Student: The target is a phage integrase from an unclassified Thauera, possibly just one domain of it: MALSDTAILNTKPADKPVKRNNGDGLYLLVRPSGAKWWCFDYLLARKRKTLNMDVYPDVALEQAREMREDARKLVAAGIDPSEHRKASKHEAVARQ

The starting binder is an 87-residue minibinder: SALDKEIAKLEKRLEANQLVALVIAYNFKKKYYRTVNRKKRANGGKMTPEVQRLARRLKNEYEKKRKKVQKRIKKLQKKIKKLKAKQ

The two are predicted to dock like this:
């Protein structure tokens, strides 16, 4: 089941971080402090990686889904969404 | 053939520009949501004149970059189309 704003608001912190999955690698991590962070798990070059996308509600659910889709497109193209320097390589080729 | 090699070179450049466009869009969204939404929350959820100016500045910077890359993409697509018509 995909997340909803109601499910997010009703998620209580616990002694350990709680993951609330949205699907396709996107989840909300609820820390014991109550802080809620958007995370995206992905695979790049056979390595498992996690993108910290920022804090809920600074990034809302719909915005997190949109950014997850953009990040998935970058990963599919071999670009690590957590690193800005790989964009510089593509920019150099683009300007030739 | 020489024509095929030229087309392949341009298609690689086109792909690179399309990837740059994706990176530009992703980086803008990340910066915009974090900064604008954070400032709105700090101001009681209001789009104050300060927040409006920030939002406009970030959008203008993004549009400048987006248009530049899109112009390069259009030129490459047109050139590739012309070369393929010669095949």
């Amino acid at each position: 089941m995909a997340l909803s704003d109601t499910a997010i608001l009703n998620t209580k912190p616990a002694d350990k971080p709680v993951k609330r999955n949205n699907g396709d690698g996107l989840y909300l991590l609820v820390r014991p402090s109550g802080a809620k962070w958007w995370c995206f798990d992905y695979l790049l070059a056979r390595k498992r990686k996690t993108l910290n996308m920022d804090v809920y509600p600074d990034v809302a659910l719909e915005q997190a889904r949109e950014m997850r889709e953009d990040a998935r497109k970058l990963v599919a193209a071999g670009i690590d969404p957590s690193e800005h320097r790989k964009a510089s390589k593509h920019e150099a080729v683009a300007r030739q | 053939s020489a024509l095929d090699k030229e087309i392949a070179k341009l298609e690689k450049r086109l792909e690179a520009n399309q990837l740059v466009a994706l990176v530009i869009a992703y980086n803008f969204k990340k910066k915009y949501y974090r900064t604008v939404n954070r400032k709105k929350r700090a101001n009681g959820g209001k789009m104050t004149p300060e927040v409006q100016r920030l939002a406009r500045r970030l959008k203008n910077e993004y549009e400048k970059k987006r248009k530049k890359v899109q112009k390069r993409i259009k030129k490459l697509q047109k050139k590739i189309k012309k070369l393929k018509a010669k095949q």

Where do they meet?

Tutor: The binder's first helix lies along a mostly helical surface, from the target's acidic D58, E66 and D70, across nonpolar M67, L74, I79 and P81, to its C-terminal end. All structures and outcomes here are computed predictions, plausible but never measured.

Student: The start is our running best. What happens with the binder mutations R13A, N17D, Y26A and N37D?

Tutor: Computed binding goes down sharply, with no reliable pose. Y26A removes a ring resting against target M67, L74 and P81. R13, N17 and N37 all hydrogen-bonded to target backbone, and aspartate side chains cannot normally donate such bonds. Any of these losses could matter.

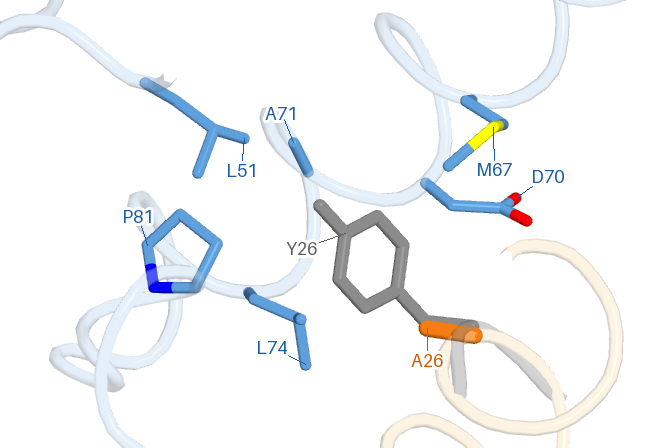
Y26A, overlaid on the earlier pose near target M67, L74 and P81, with the old side chain gray, the new orange and target residues blue. The close-ups each come from a single predicted structure, whose polar contacts are dashed; a bond that most other predictions lack is treated as absent in the text.

Student: What about V23L alone?

Tutor: Computed binding holds level, so the start stays. Leucine keeps valine's contacts with target L74, I79 and A87 and adds H90, which binder L19 loses, perhaps an even trade.

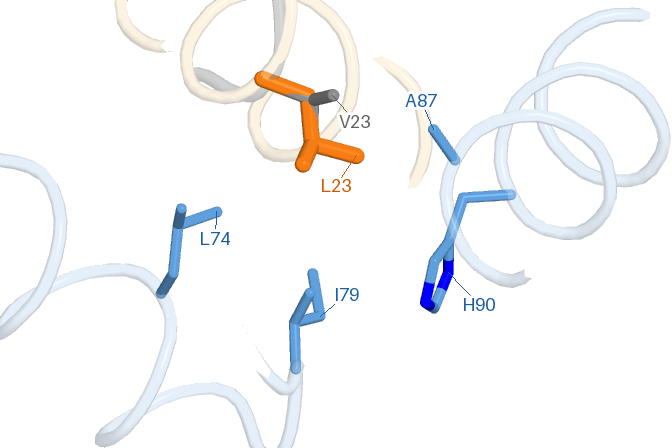
V23L beside target L74, I79, A87 and H90.

Student: And V20E with K29T?

Tutor: Computed binding goes down, and the placement becomes uncertain. V20 lay against target H90 and E91, where glutamate may be repelled. Threonine cannot make K29's salt bridges to target E66 and D70.

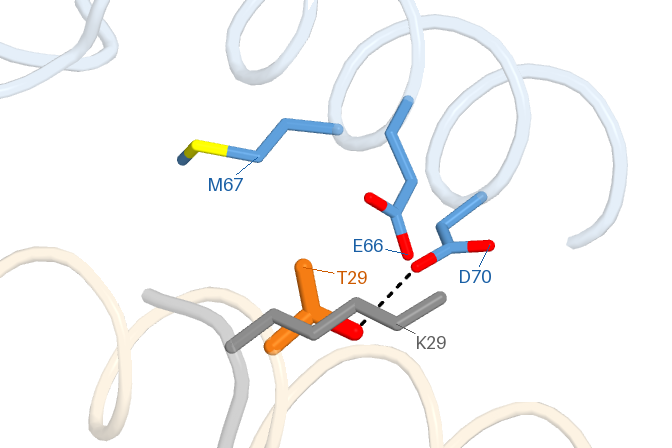
K29T near target E66, M67 and D70.

Student: How do L22Y, N37L, R38K and R41H fare?

Tutor: They send computed binding far down, leaving no trustworthy pose. L22 touched target K73 and L74, while the other three met target D58. Leucine cannot form N37's hydrogen bonds, and histidine is a poor substitute in R41's salt bridge, though neither is isolated here.

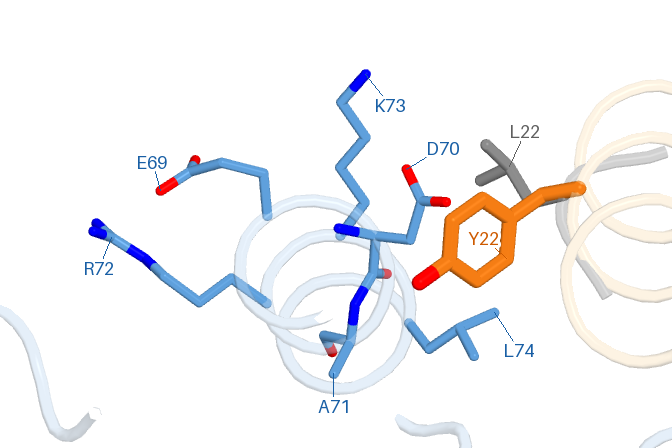
L22Y, overlaid on the earlier pose near target D70, K73 and L74.

Student: Suppose we take Y26R, K29E, R34L and R72K.

Tutor: Computed binding goes down steeply, without a dependable pose. Plausibly, arginine suits Y26's largely nonpolar seat poorly, and E29 repels target E66 and D70. Binder R34 only grazed target D54, and R72K keeps a positive charge near target R95.

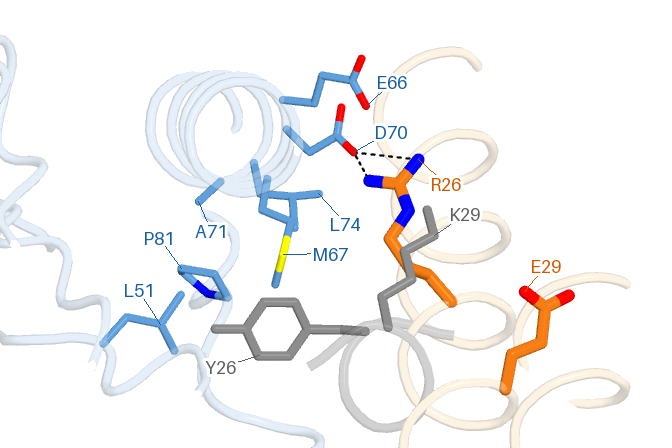
Y26R and K29E near target E66, M67, D70 and L74.

Student: What of V20Q, L22M, Y33E and R41V?

Tutor: There is a large drop in computed binding, and the pose is unresolved. Y33 lay against target Q63 and M67 and hydrogen-bonded to E66, which glutamate may repel. Valine cannot pair with target D58, and the nonpolar contacts at binder 20 and 22 may also suffer.

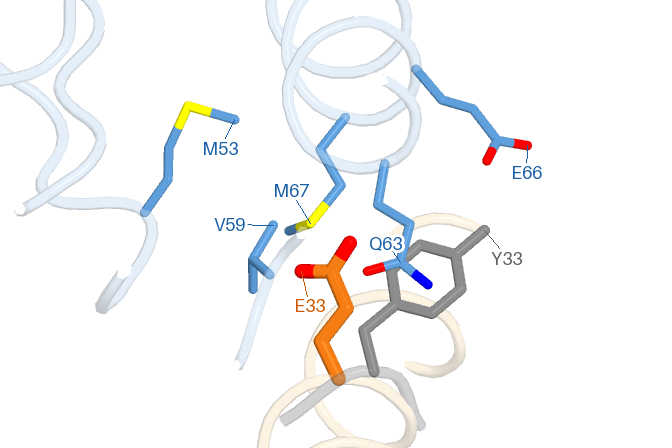
Y33E, overlaid on the earlier pose near target Q63, E66 and M67.

Student: And K30E with R41M?

Tutor: Computed binding goes down heavily, with no clear placement. K30 leaned on target M67, and R41 paired with D58. Losing both positive charges and adding a negative one probably sits badly with this acidic region.

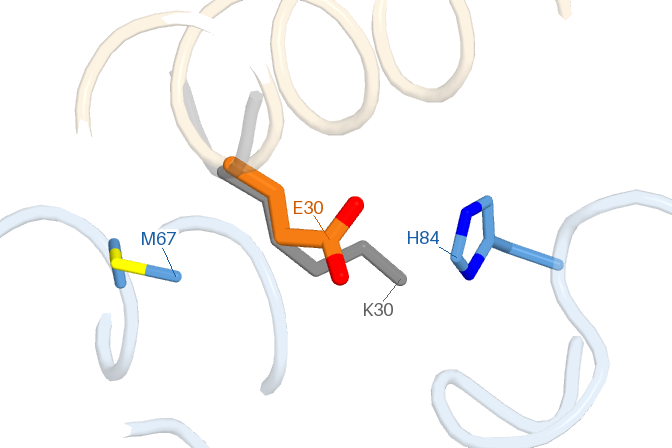
K30E near target M67 and H84.

Student: What does V23L do together with Y26F?

Tutor: Computed binding goes up, giving a new running best. F26 keeps tyrosine's contacts and adds target L51. L23 touches target L74 and A87 but leaves I79, and binder K30 gains a hydrogen bond to target P81's backbone. Since V23L alone is neutral, I infer that this nonpolar patch prefers the ring without its hydroxyl, at least alongside L23.

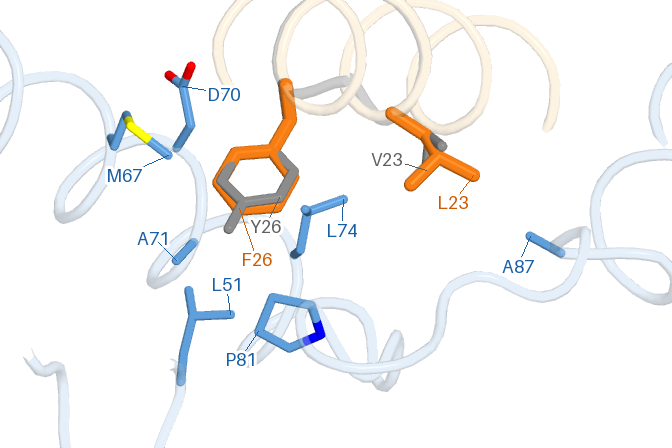
Y26F and V23L among target L51, M67, L74, P81 and A87.

Student: Building on that, R13I and K68E?

Tutor: Computed binding is essentially unchanged, so neither is kept. Isoleucine gives up R13's hydrogen bond to target Q96's backbone but nestles against A94 and Q96, which may compensate. Binder 68 has no lasting contact either way.

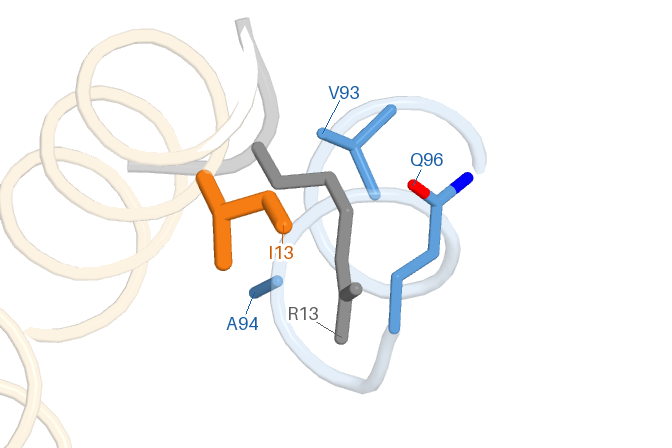
R13I beside target V93, A94 and Q96.

Student: How about K12Y and F26N?

Tutor: Down goes computed binding, by a wide margin, and no pose is reliable. K12 only brushed target V93, whereas F26 covered the patch around target L51, M67, L74 and P81. Small, polar asparagine is the likelier cause, though it isn't tested alone.

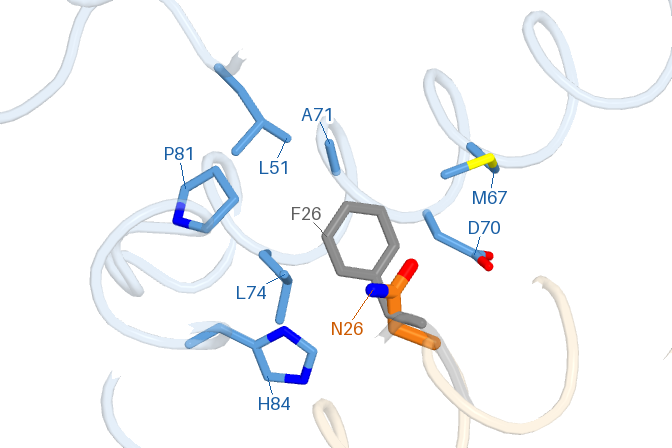
F26N near target L51, M67, L74 and P81.

Student: And K29H by itself?

Tutor: Computed binding goes down. Lysine's salt bridge to target D70 gives way to glancing contacts with E66, M67 and D70, and binder K30 loses its backbone hydrogen bond. Binder L19 gains target I79, but in this setting mostly uncharged histidine seems not to replace what is lost.

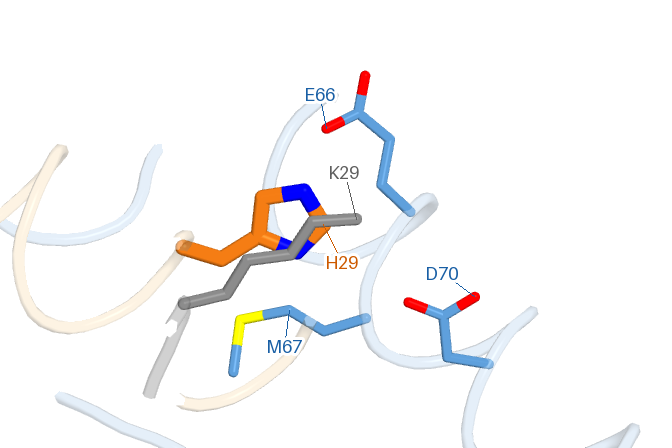
K29H beside target E66, M67 and D70.

Student: What about L19I?

Tutor: It takes computed binding up and becomes the running best. Leucine touched target A77, while isoleucine also reaches I79 and H90, so its branching probably fits better. Binder N37 gains a hydrogen bond to target Q63, although L22 loses target D70 and K30 its bond to P81.

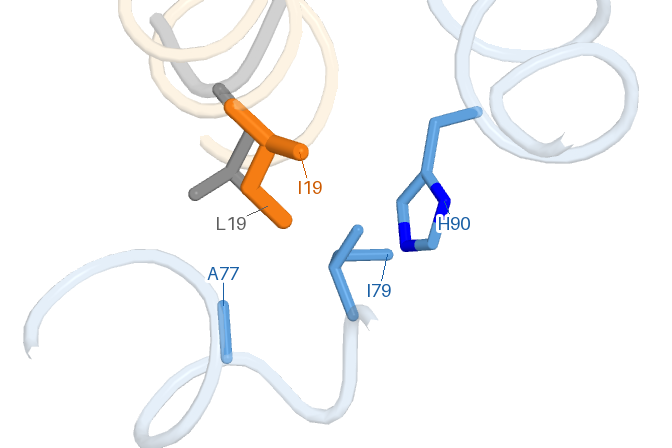
L19I beside target A77, I79 and H90.

Student: Now K12N, R13K, L22A and Y33M?

Tutor: Computed binding goes a long way down, and the placement is in doubt. Alanine shortens L22's reach toward target K73, and methionine lacks the ring and hydroxyl with which Y33 met target Q63, M67 and E66. R13's contacts with target A94 and Q96 may suffer too.

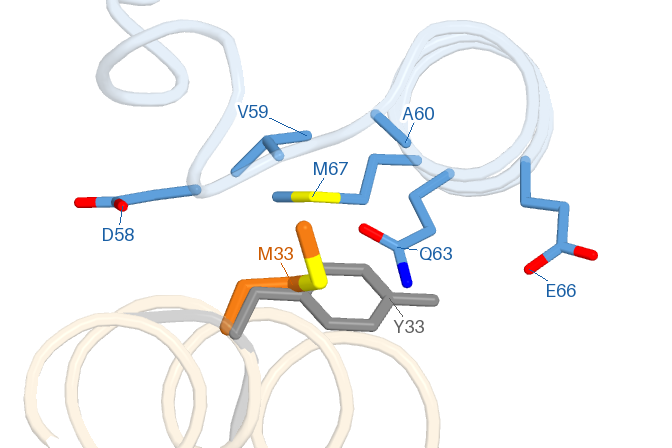
Y33M, overlaid on the earlier pose near target Q63, E66 and M67.

Student: What happens with A25Q, K29H, Y33F and K68E?

Tutor: Computed binding goes up, and all four join the running best. Q25 hydrogen-bonds to target D70, which alanine only skimmed. H29 trades lysine's salt bridge for hydrogen bonds to target E66 and D70. F33 loses the hydroxyl's bond to E66 but rests against Q63, E66 and M67. Binder E68 stays clear of the target, while I19 and F26 lose target A77 and A71, respectively.

Student: But K29H alone lowered computed binding.

Tutor: Yes, so its new neighbors may help it engage. No single mutation can take the credit.

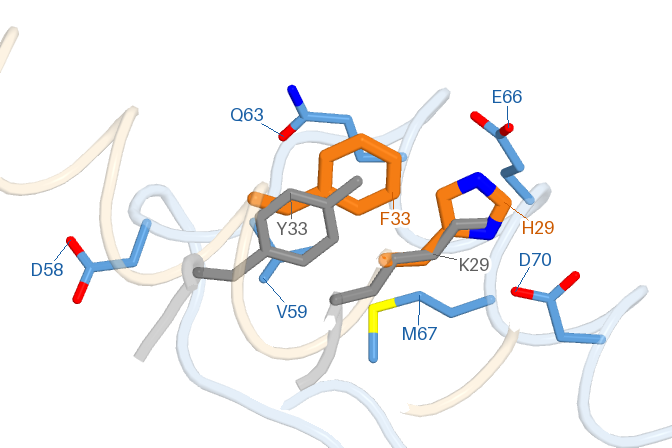
Y33F and K29H beside target Q63, E66, M67 and D70.

Student: And K64A with K86Q?

Tutor: Computed binding stays about where it is, and neither is adopted. Both sit on the binder's second helix, without persistent target contact before or after.

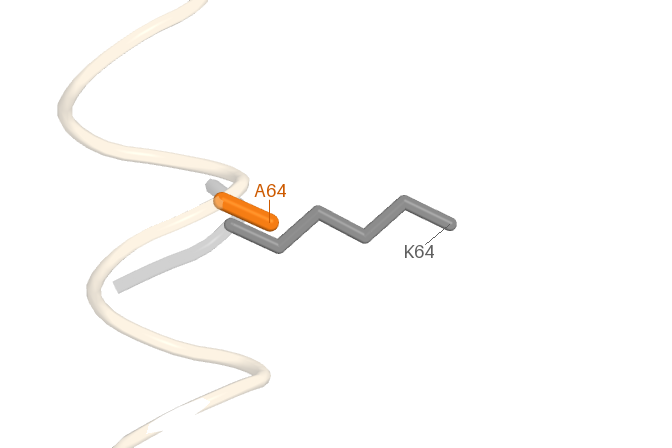
K64A, with no target residue close enough to draw.

Student: What about I24H and K79Q?

Tutor: Computed binding goes up, and both enter the running best. Neither original residue had a steady target contact. H24 just brushes target E91, and binder Q79 remains away from the interface, so the contacts don't explain the gain.

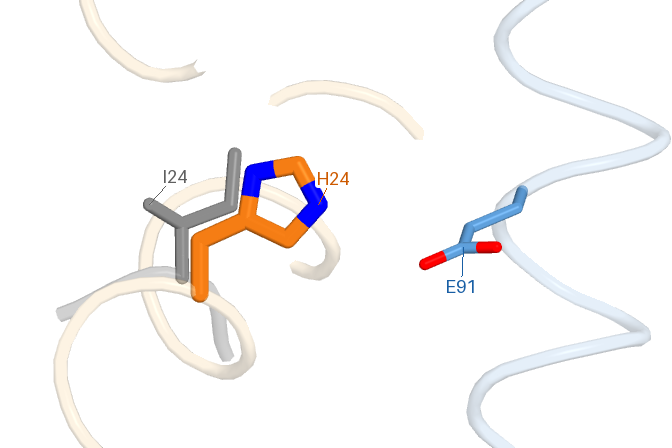
I24H near target E91.

Student: How do Q25R, K30R, R38H and R41L fare?

Tutor: Computed binding goes down a great deal. R25 turns a hydrogen bond with target D70 into a salt bridge, but approaches positive K73. R30 adds bonds to target D54 and M53's backbone. Meanwhile, H38 and L41 give up salt bridges to target D58, keeping a hydrogen bond and a touch on P57, respectively. Binder H29 also loses its bond to D70. The losses and repulsion plausibly outweigh the new contacts.

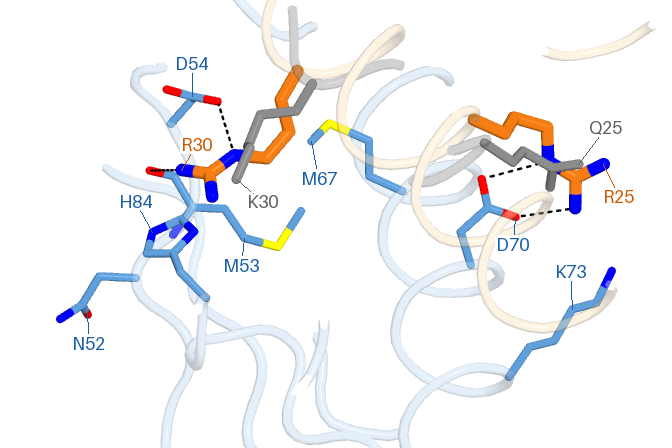
K30R and Q25R near target M53, D54, D70 and K73.

Student: And K30A alone?

Tutor: With that, computed binding goes down. Lysine's long chain lay against target M67, which alanine hardly reaches. Lost packing is a likely reason, and the lost charge may contribute.

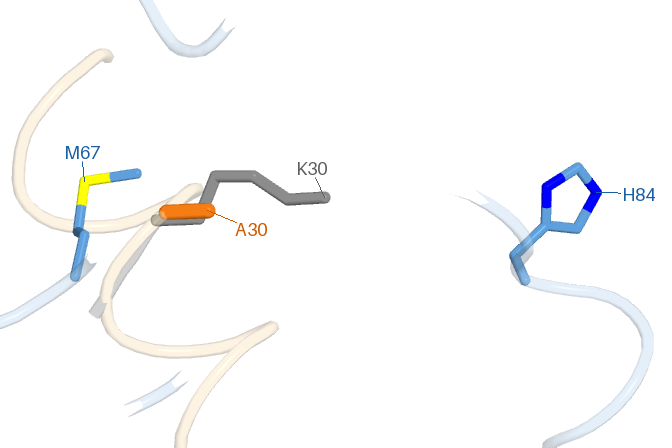
K30A near target M67 and H84.

Student: What about I19G with L23V?

Tutor: Computed binding goes down markedly. Glycine gives up I19's hold on target I79 and H90, and tends to weaken helices. V23 keeps target L74 and A87 and adds I79. Valine and leucine were interchangeable earlier, so I suspect the glycine.

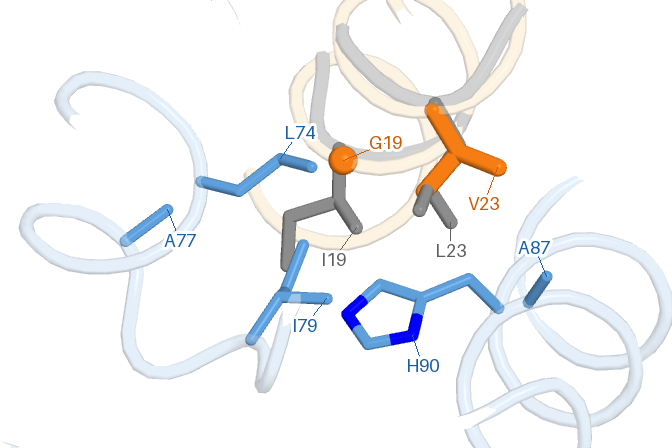
L23V and I19G near target L74, I79, A87 and H90.

Student: Which candidate is best overall?

Tutor: The one carrying L19I, V23L, I24H, A25Q, Y26F, K29H, Y33F, K68E and K79Q. Its computed binding is far above the start's, and its interface is confidently predicted: SALDKEIAKLEKRLEANQIVALLHQFNFHKKYFRTVNRKKRANGGKMTPEVQRLARRLKNEYEKKRKEVQKRIKKLQKQIKKLKAKQ

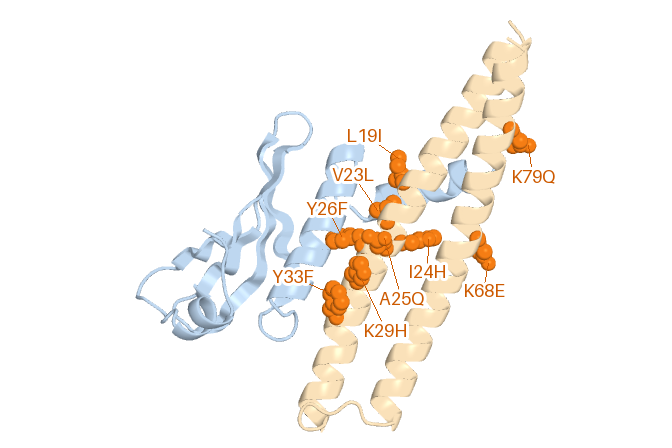
The final complex, with the target pale blue, the binder pale orange and side chains that differ from the start as orange spheres.

Student: So what does this target want from a binder?

Tutor: The predictions favor a helix with a nonpolar face. That means phenylalanine at binder 26 against target L51, L74 and P81, isoleucine at 19 against I79 and H90, and aliphatic residues at 20, 22 and 23. Around target M67, they favor lysine at 30 and an aromatic ring at 33.

For the target's acidic stretch, they favor hydrogen-bond donors and positive charges: Q25 and H29 at target D70, N37 at D58 and Q63, and R38 and R41 at D58. Histidine at 29 is favored only in combination.

They argue against shrinking binder 19, 26 or 30, putting polar residues at 26, placing acids opposite the target's acids, and giving up the salt bridges to D58. Most of those warnings come from grouped mutations, so they are less certain than the single-mutation results for L19I and K30A.